Q: The target is a bacterial SnoaL-like domain-containing protein, with this sequence: MSQIDYVAFAQRFVAAIQAGDAEAVRAFYASDAKIWHNIDHIEQTVDQNLKSLAWFVRTLPDRTYRVQRIAPLPDGFLQQHVLEATLPNGERWAMDACVVVRVENGKITRLDEYLDSAKTAQLVAATR

The starting design is a minibinder of 86 residues: GALEILEKVRKTSIKNKIQAAFRATNQVLGLSDDEEVNDRLVFFIFELVVLKDKPDYTDEEVEEIFEKFKSLVYFYLYMKRLREAQ

The two are predicted to dock like this:
């Protein structure tokens, strides 16, 4: 009986995201995966979400994911983290987030991210 | 009073329009491979989040954001049509 180590999977996934390596991140997703965020309630395709990652890479080059907790679930994992960066205006910035990830056949099929919209406002104000 | 009711309806309508703008912007995201274009679309999504979360809006704020959005969408649809005609 084989068993996926979801904690190790989550650690590799967040490392790819922190590296900003879009093709490495794409490889974690099923081709029809959906990525959803609480701030807009929009289901994105992988390609659409990777455009958001590319923007973060270019805008916040010192991004650091401080993982607070990874908890395995029967069909995936939950991760709590703080995304830290220096804003373009020089201010330090930190955004709490929780992701709930469903994994099927070794690929992410669904990612729900709950994040702090007030920190989004700070980011927008600093980016112009 | 009636004016208070009309103002609540206006604010709800604005939030529904903002949500529609989220969906429309996301549908256009990635139709071009131009990084600057896609970065502006992603940033606009974040601007919409900020606008959605405000307790109140000036008419000017709402109109300015929607006009920027319309311009971007029409530009990308135009570029898409040009590519498909090749």
């Amino acid at each position: 009986m084989s068993q996926i180590d979801y904690v190790a999977f989550a650690q590799r996934f967040v490392a790819a995201i922190q590296a900003g390596d879009a093709e490495a991140v794409r490889a974690f997703y099923a081709s029809d995966a959906k990525i959803w965020h609480n701030i807009d309630h929009i289901e994105q395709t992988v390609d659409q979400n990777l455009k958001s990652l590319a923007w973060f890479v270019r805008t916040l080059p010192d991004r650091t994911y401080r993982v607070q907790r990874i908890a395995p679930l029967p069909d995936g994992f939950l991760q709590q983290h703080v995304l830290e960066a220096t804003l373009p205006n020089g201010e330090r910035w930190a955004m709490d987030a929780c992701v709930v990830v469903r994994v099927e056949n070794g690929k992410i099929t669904r990612l729900d991210e709950y994040l702090d919209s007030a920190k989004t406002a700070q980011l927008v104000a600093a980016t112009r | 009073g009636a004016l208070e009711i009309l103002e609540k309806v206006r604010k709800t309508s604005i939030k529904n329009k903002i949500q529609a703008a989220f969906r429309a912007t996301n549908q256009v995201l990635g139709l071009s491979d131009d990084e600057e274009v896609n970065d502006r679309l992603v940033f606009f999504i974040f601007e919409l989040v900020v606008l959605k979360d405000k307790p109140d809006y000036t008419d000017e704020e709402v109109e300015e954001i929607f006009e920027k959005f319309k311009s971007l969408v029409y530009f990308y649809l135009y570029m898409k049509r040009l590519r498909e005609a090749q």

What site does it occupy?

A: A mostly helical surface, where the target's W55, F56 and V124 offer a hydrophobic patch and K51, R58 and R128 supply positive charges. The binder's helix 3 lies across these, while helix 2 meets target Q48 and the loop carrying D40, I42 and Q44. All structures and effects on binding described here are computed predictions, not measurements.

Q: The first candidate changes N to S at position 38, in helix 3, where the asparagine rests against target K51. What happens?

A: The predicted loss is large, so the starting design remains the parent sequence. No reliable binding arrangement emerges. Serine may be too short to support K51 as asparagine does.

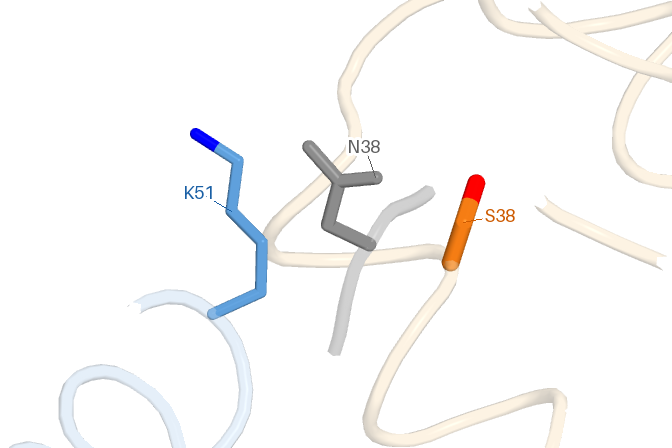
N to S at position 38 beside target K51, overlaid on the parent's pose, with the old side chain gray, the new one orange and target residues blue. Here and below, any dashes link polar atoms that lie close in one sampled model; the description keeps to bonds found in a majority of the models.

Q: What about Q to N at position 27, E to A at 35 and K to L at 52? Binder Q27 grazes target Q48, E35 forms a salt bridge with target R58, and K52 hydrogen-bonds to the backbone of target I39.

A: Together they are predicted to weaken binding greatly, and none is kept. The binder cannot be placed with confidence. Losing the charge pair with R58 is a plausible cause, though the mutations are not tested separately here.

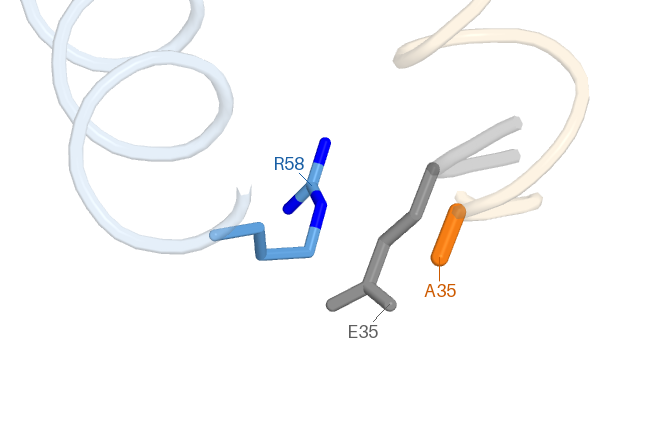
E to A at position 35, with target R58.

Q: Another candidate combines F to L at position 22, L to E at 77 and Y to E at 78. F22, in helix 2, lies against target D40 and I42; the other two, in helix 4, have no lasting contact with the target.

A: The predicted effect is positive, and this becomes the parent sequence. L22 touches target D40 but not I42, and binder V49 also picks up D40. Neither glutamate engages the target. A smaller residue may fit the loop better, or added negative charge may suit the basic site, but no single mutation can take the credit.

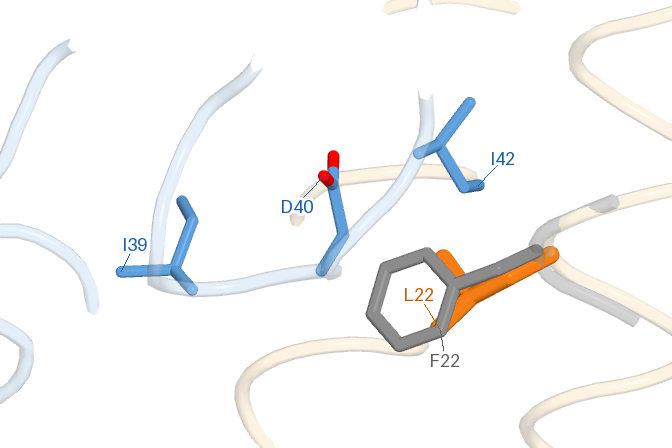
F to L at position 22, with target I39, D40 and I42.

Q: In helix 3, E47 makes a salt bridge with target R128. How does E to M at position 47 fare?

A: It is predicted to destabilize the complex severely and is dropped. No dependable pose is found. Methionine has a similar reach but no charge, which suggests that the pairing with R128 is what matters.

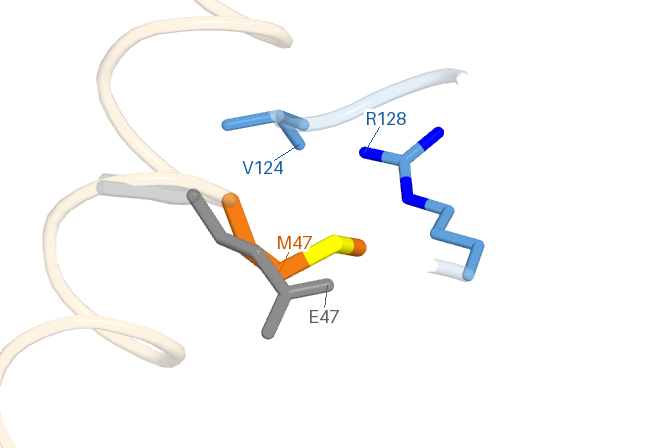
E to M at position 47, overlaid on the parent's pose, with target V124 and R128.

Q: And Q to E at position 27, the helix 2 residue that only brushes target Q48?

A: That brings a predicted gain, and E27 joins the parent sequence. Its own contact stays marginal. Elsewhere, binder L22 now meets target I42, N26 packs against target Q48, and the L29 backbone hydrogen-bonds to target K51, while binder R23 and V42 lose contact with I42 and K51 respectively. Helix 2 may settle differently, but the contacts of E27 do not explain why.

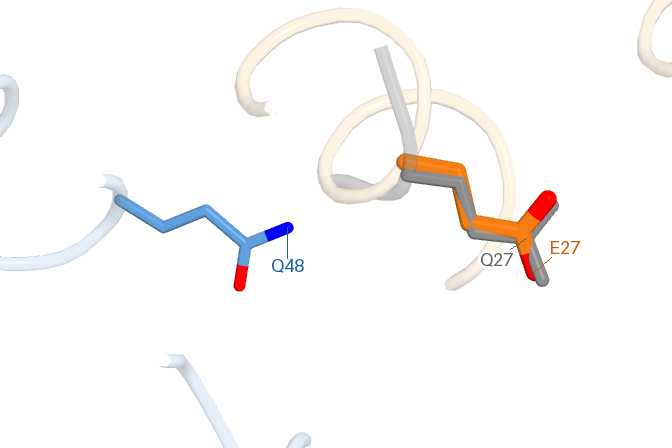
Q to E at position 27, with target Q48.

Q: F43, in helix 3, nestles among target W55, V124, T127 and R128. What does F to Q at position 43 do?

A: It is predicted to weaken binding, so F43 stays. Glutamine hydrogen-bonds to W55 and T127, but the ring's packing is gone, as are the links from binder E47 to target R128 and from binder K52 to target I39. The new polar bonds apparently cannot repay the loss of a broad hydrophobic surface.

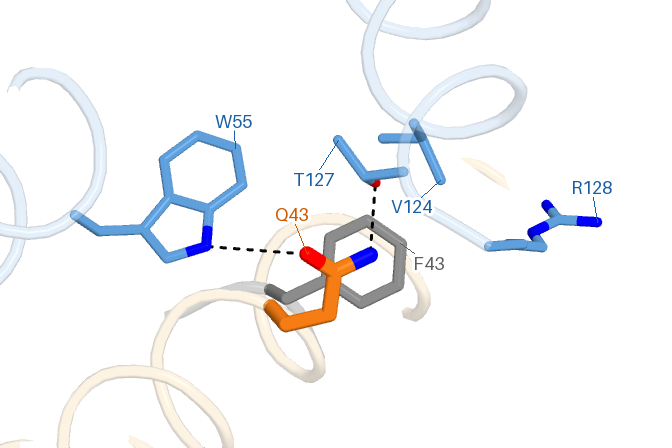
F to Q at position 43, with target W55, V124, T127 and R128.

Q: Binder L22 now sits against target D40 and I42. What follows from L to H at position 22?

A: Predicted binding is about the same, and the parent sequence keeps leucine. The pose shifts, however. Histidine hydrogen-bonds to target Q44 and leans on Q44 and Q48. Binder K15 and I18 reach target I42, and K15 bonds to the backbone of target H41. Meanwhile binder Q19 loses its bond to D40, and binder N26 its I42 contact and Q44 bond. These exchanges seem to cancel.

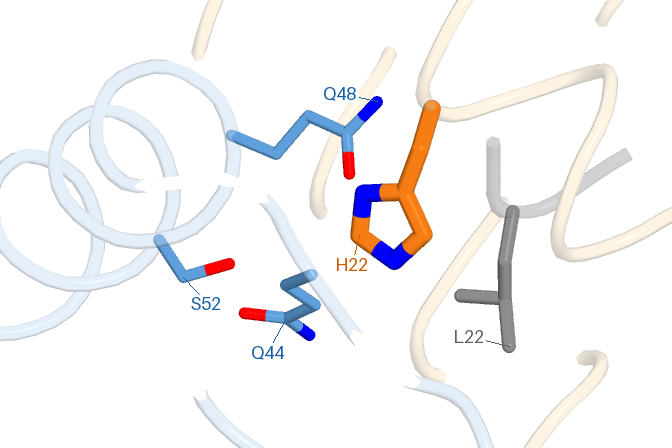
L to H at position 22, with the old binder overlaid on the new pose beside target Q44, Q48 and S52.

Q: Suppose helix 3 takes N to L at position 38, E to G at 47 and D to L at 53. The original residues respectively touch target K51, pair with R128 and skim S117.

A: The predicted effect is strongly negative, and the candidate is set aside with no trustworthy pose. Glycine removes the R128 salt bridge and may loosen the helix. Positions 38 and 47 have each been sensitive alone, so either could contribute.

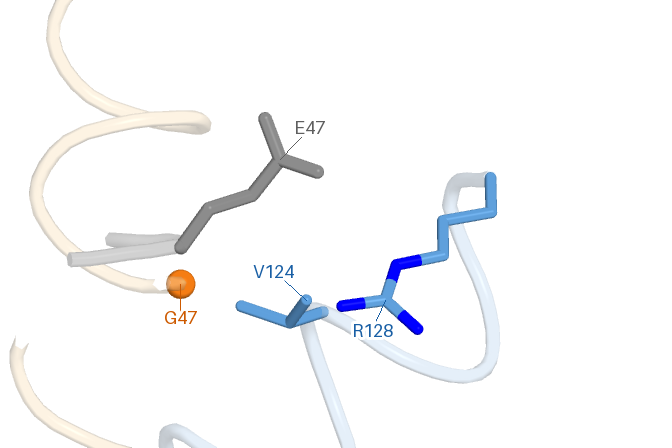
E to G at position 47, overlaid on the parent's pose, with target V124 and R128.

Q: D39, also in helix 3, contacts target W55 and forms a salt bridge with R58. What about D to L at position 39?

A: A large predicted loss leaves the parent sequence as it is. The binder has no well-defined placement. Leucine might suit a neighboring tryptophan, but it cannot pair with arginine, and that is probably the more important job.

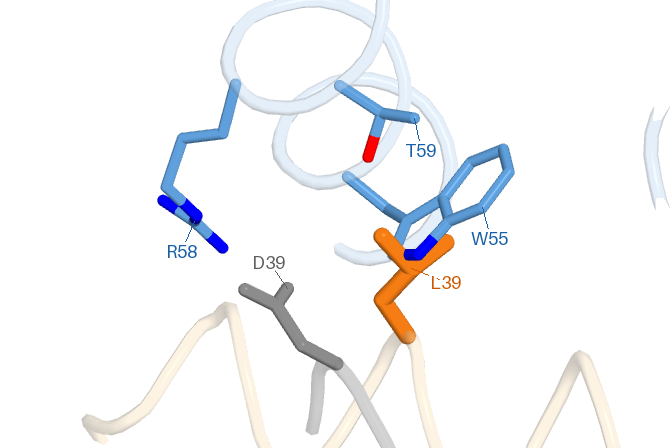
D to L at position 39, overlaid on the parent's pose, with target W55, R58 and T59.

Q: Consider G to R at position 30, E to Q at 35 and D to I at 39. G30, in helix 2, lightly contacts target Q48 and K51, while both acids pair with target R58.

A: This set is predicted to destabilize the complex greatly and is not retained. R30 rests on target Q48, Q35 scarcely reaches R58, and the new isoleucine lies against target W55 and R58. Binder N26 loses packing with target Q44 and Q48 and a hydrogen bond to Q48. Both salt bridges to R58 vanish, a likely part of the cost.

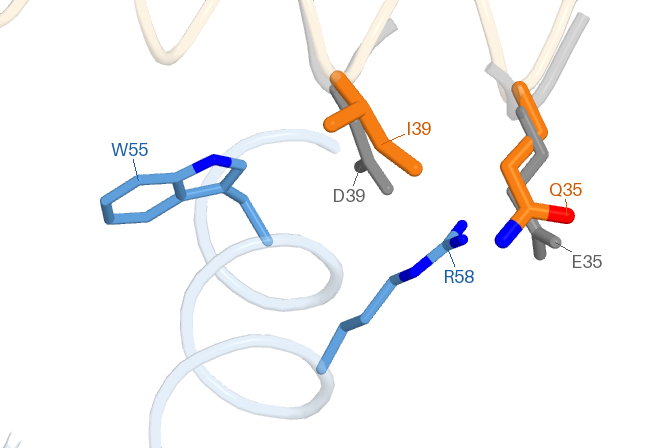
D to I at position 39 and E to Q at position 35, with target W55 and R58.

Q: How about L to F at position 29, D to T at 39 and V to L at 49? Binder L29 contacts target Q48 and K51, D39 engages target W55 and R58, and V49 meets target I39 and D40.

A: Binding is predicted to weaken sharply, so the parent sequence stands. No convincing pose results. The larger residues may crowd the interface, but removing D39 again is a likely contributor, since every candidate lacking it fares badly.

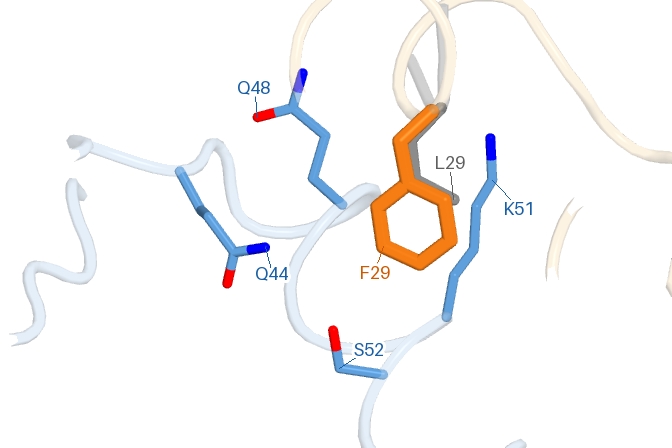
L to F at position 29, with target Q44, Q48, K51 and S52.

Q: S13 lies in a binder loop and makes no consistent contact with the target. What comes of S to P at position 13?

A: It is predicted to strengthen binding and is carried into the parent sequence. Proline makes no steady contact either, so the interface offers no explanation. Its restricted backbone might stiffen the loop ahead of helix 2.

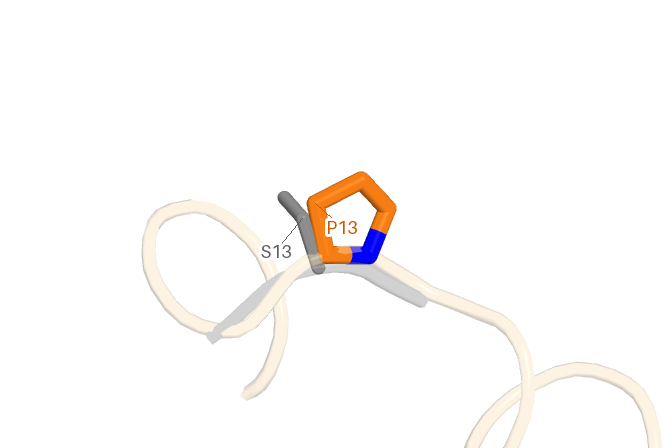
S to P at position 13, with no target residue near enough to draw.

Q: Take E to H at position 27, E to T at 35 and E to G at 47. These glutamates respectively graze target Q48, pair with R58 and pair with R128.

A: The predicted loss is large, and all three glutamates stay. The binder's placement becomes uncertain. Removing acidic partners from both target arginines probably does the damage, in line with the earlier losses involving positions 35 and 47.

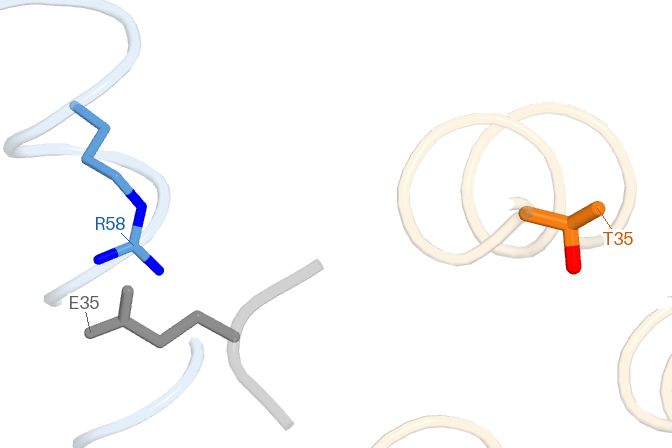
E to T at position 35, overlaid on the parent's pose, with target R58.

Q: K52, in helix 3, hydrogen-bonds to the backbone of target I39. What is the effect of K to A at position 52?

A: The predicted effect is neutral, and the parent sequence is unchanged. Alanine has no regular target contact, but binder D53 gains a hydrogen bond to target S117. The lysine's bond appears either dispensable or offset by the new one.

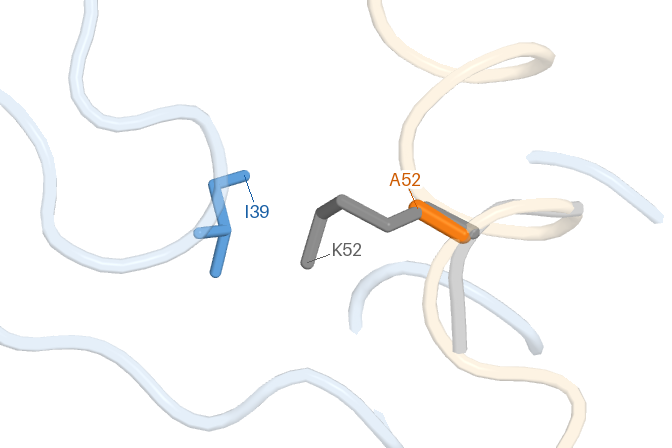
K to A at position 52, with target I39.

Q: What about E to H at position 27 alone, where glutamate just reaches target Q48?

A: There is no clear predicted gain or loss, so E27 remains. Histidine brushes Q48 in the same way. Negative charge seems unnecessary here, which points to positions 35 and 47 as the trouble in the earlier candidate containing H27.

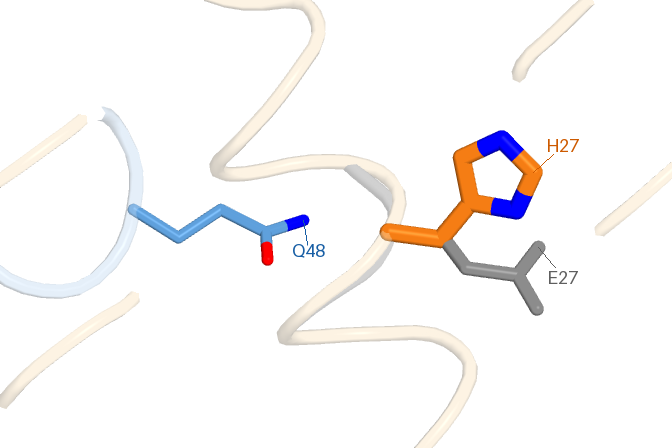
E to H at position 27, with target Q48.

Q: Binder G30 has only glancing contact with target Q48 and K51. How does G to L at position 30 compare?

A: Predicted stability hardly moves, and glycine is retained. Leucine packs against Q48 and its backbone hydrogen-bonds to K51, while binder R23 regains target I42. However, binder N26 loses packing with target I42 and Q44 and a hydrogen bond to Q48. The added bulk seems to trade one set of contacts for another.

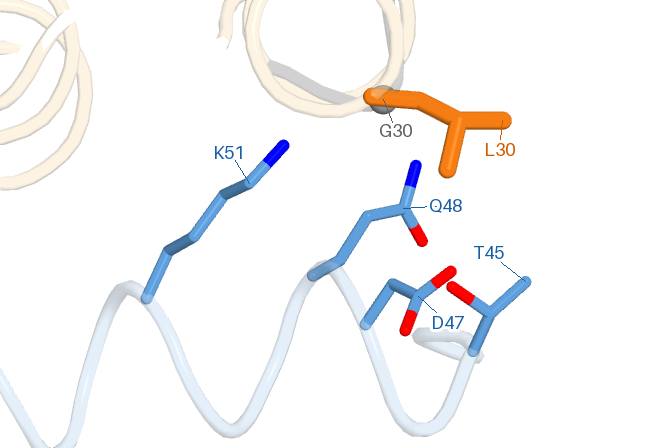
G to L at position 30, with target T45, D47, Q48 and K51.

Q: And E to D at position 27, shortening the side chain that skims target Q48?

A: Binding is predicted to be essentially unchanged, and the mutation is not adopted. Aspartate also makes only faint contact with Q48, so side-chain length appears to matter little in this swap.

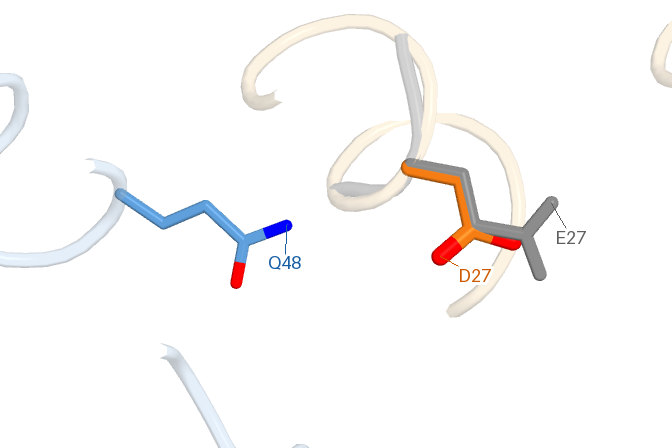
E to D at position 27, with target Q48.

Q: Which design comes out best overall?

A: The parent sequence carrying P13, L22, E27, E77 and E78. It shows a large predicted gain over the start, with a confidently modelled interface: GALEILEKVRKTPIKNKIQAALRATNEVLGLSDDEEVNDRLVFFIFELVVLKDKPDYTDEEVEEIFEKFKSLVYFYEEMKRLREAQ

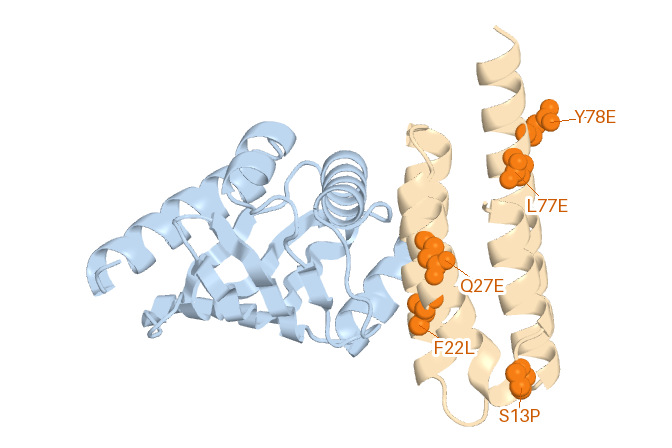
The whole final complex, with the target pale blue, the binder pale orange and side chains that differ from the start as orange spheres.

Q: So what does this target want from a binder?

A: The predictions favor a helix with a hydrophobic face bordered by acids. Binder V42, F43, F46 and V50 cover the patch around target W55 and V124, and V49 meets the target loop at I39. Of these, only position 43 is varied alone, and there the aromatic ring is preferred to glutamine. Binder D39 and E47 should stay acidic to pair with target R58 and R128. The same probably holds for E35, though it changes only in combinations. At position 38, asparagine is favored over serine beside target K51.

On helix 2, polar Q19 and N26 provide hydrogen bonds, while L22 and L29 provide packing. There is more latitude around these: position 22 accepts leucine or histidine, 27 accepts glutamate, aspartate or histidine, and 30 accepts glycine or leucine. Position 52 on helix 3 tolerates alanine, and proline is favored at loop position 13, away from the interface. Above all, the predictions argue against giving up a salt bridge to either arginine for a hydrophobic side chain, or exchanging the aromatic packing at position 43 for hydrogen bonds.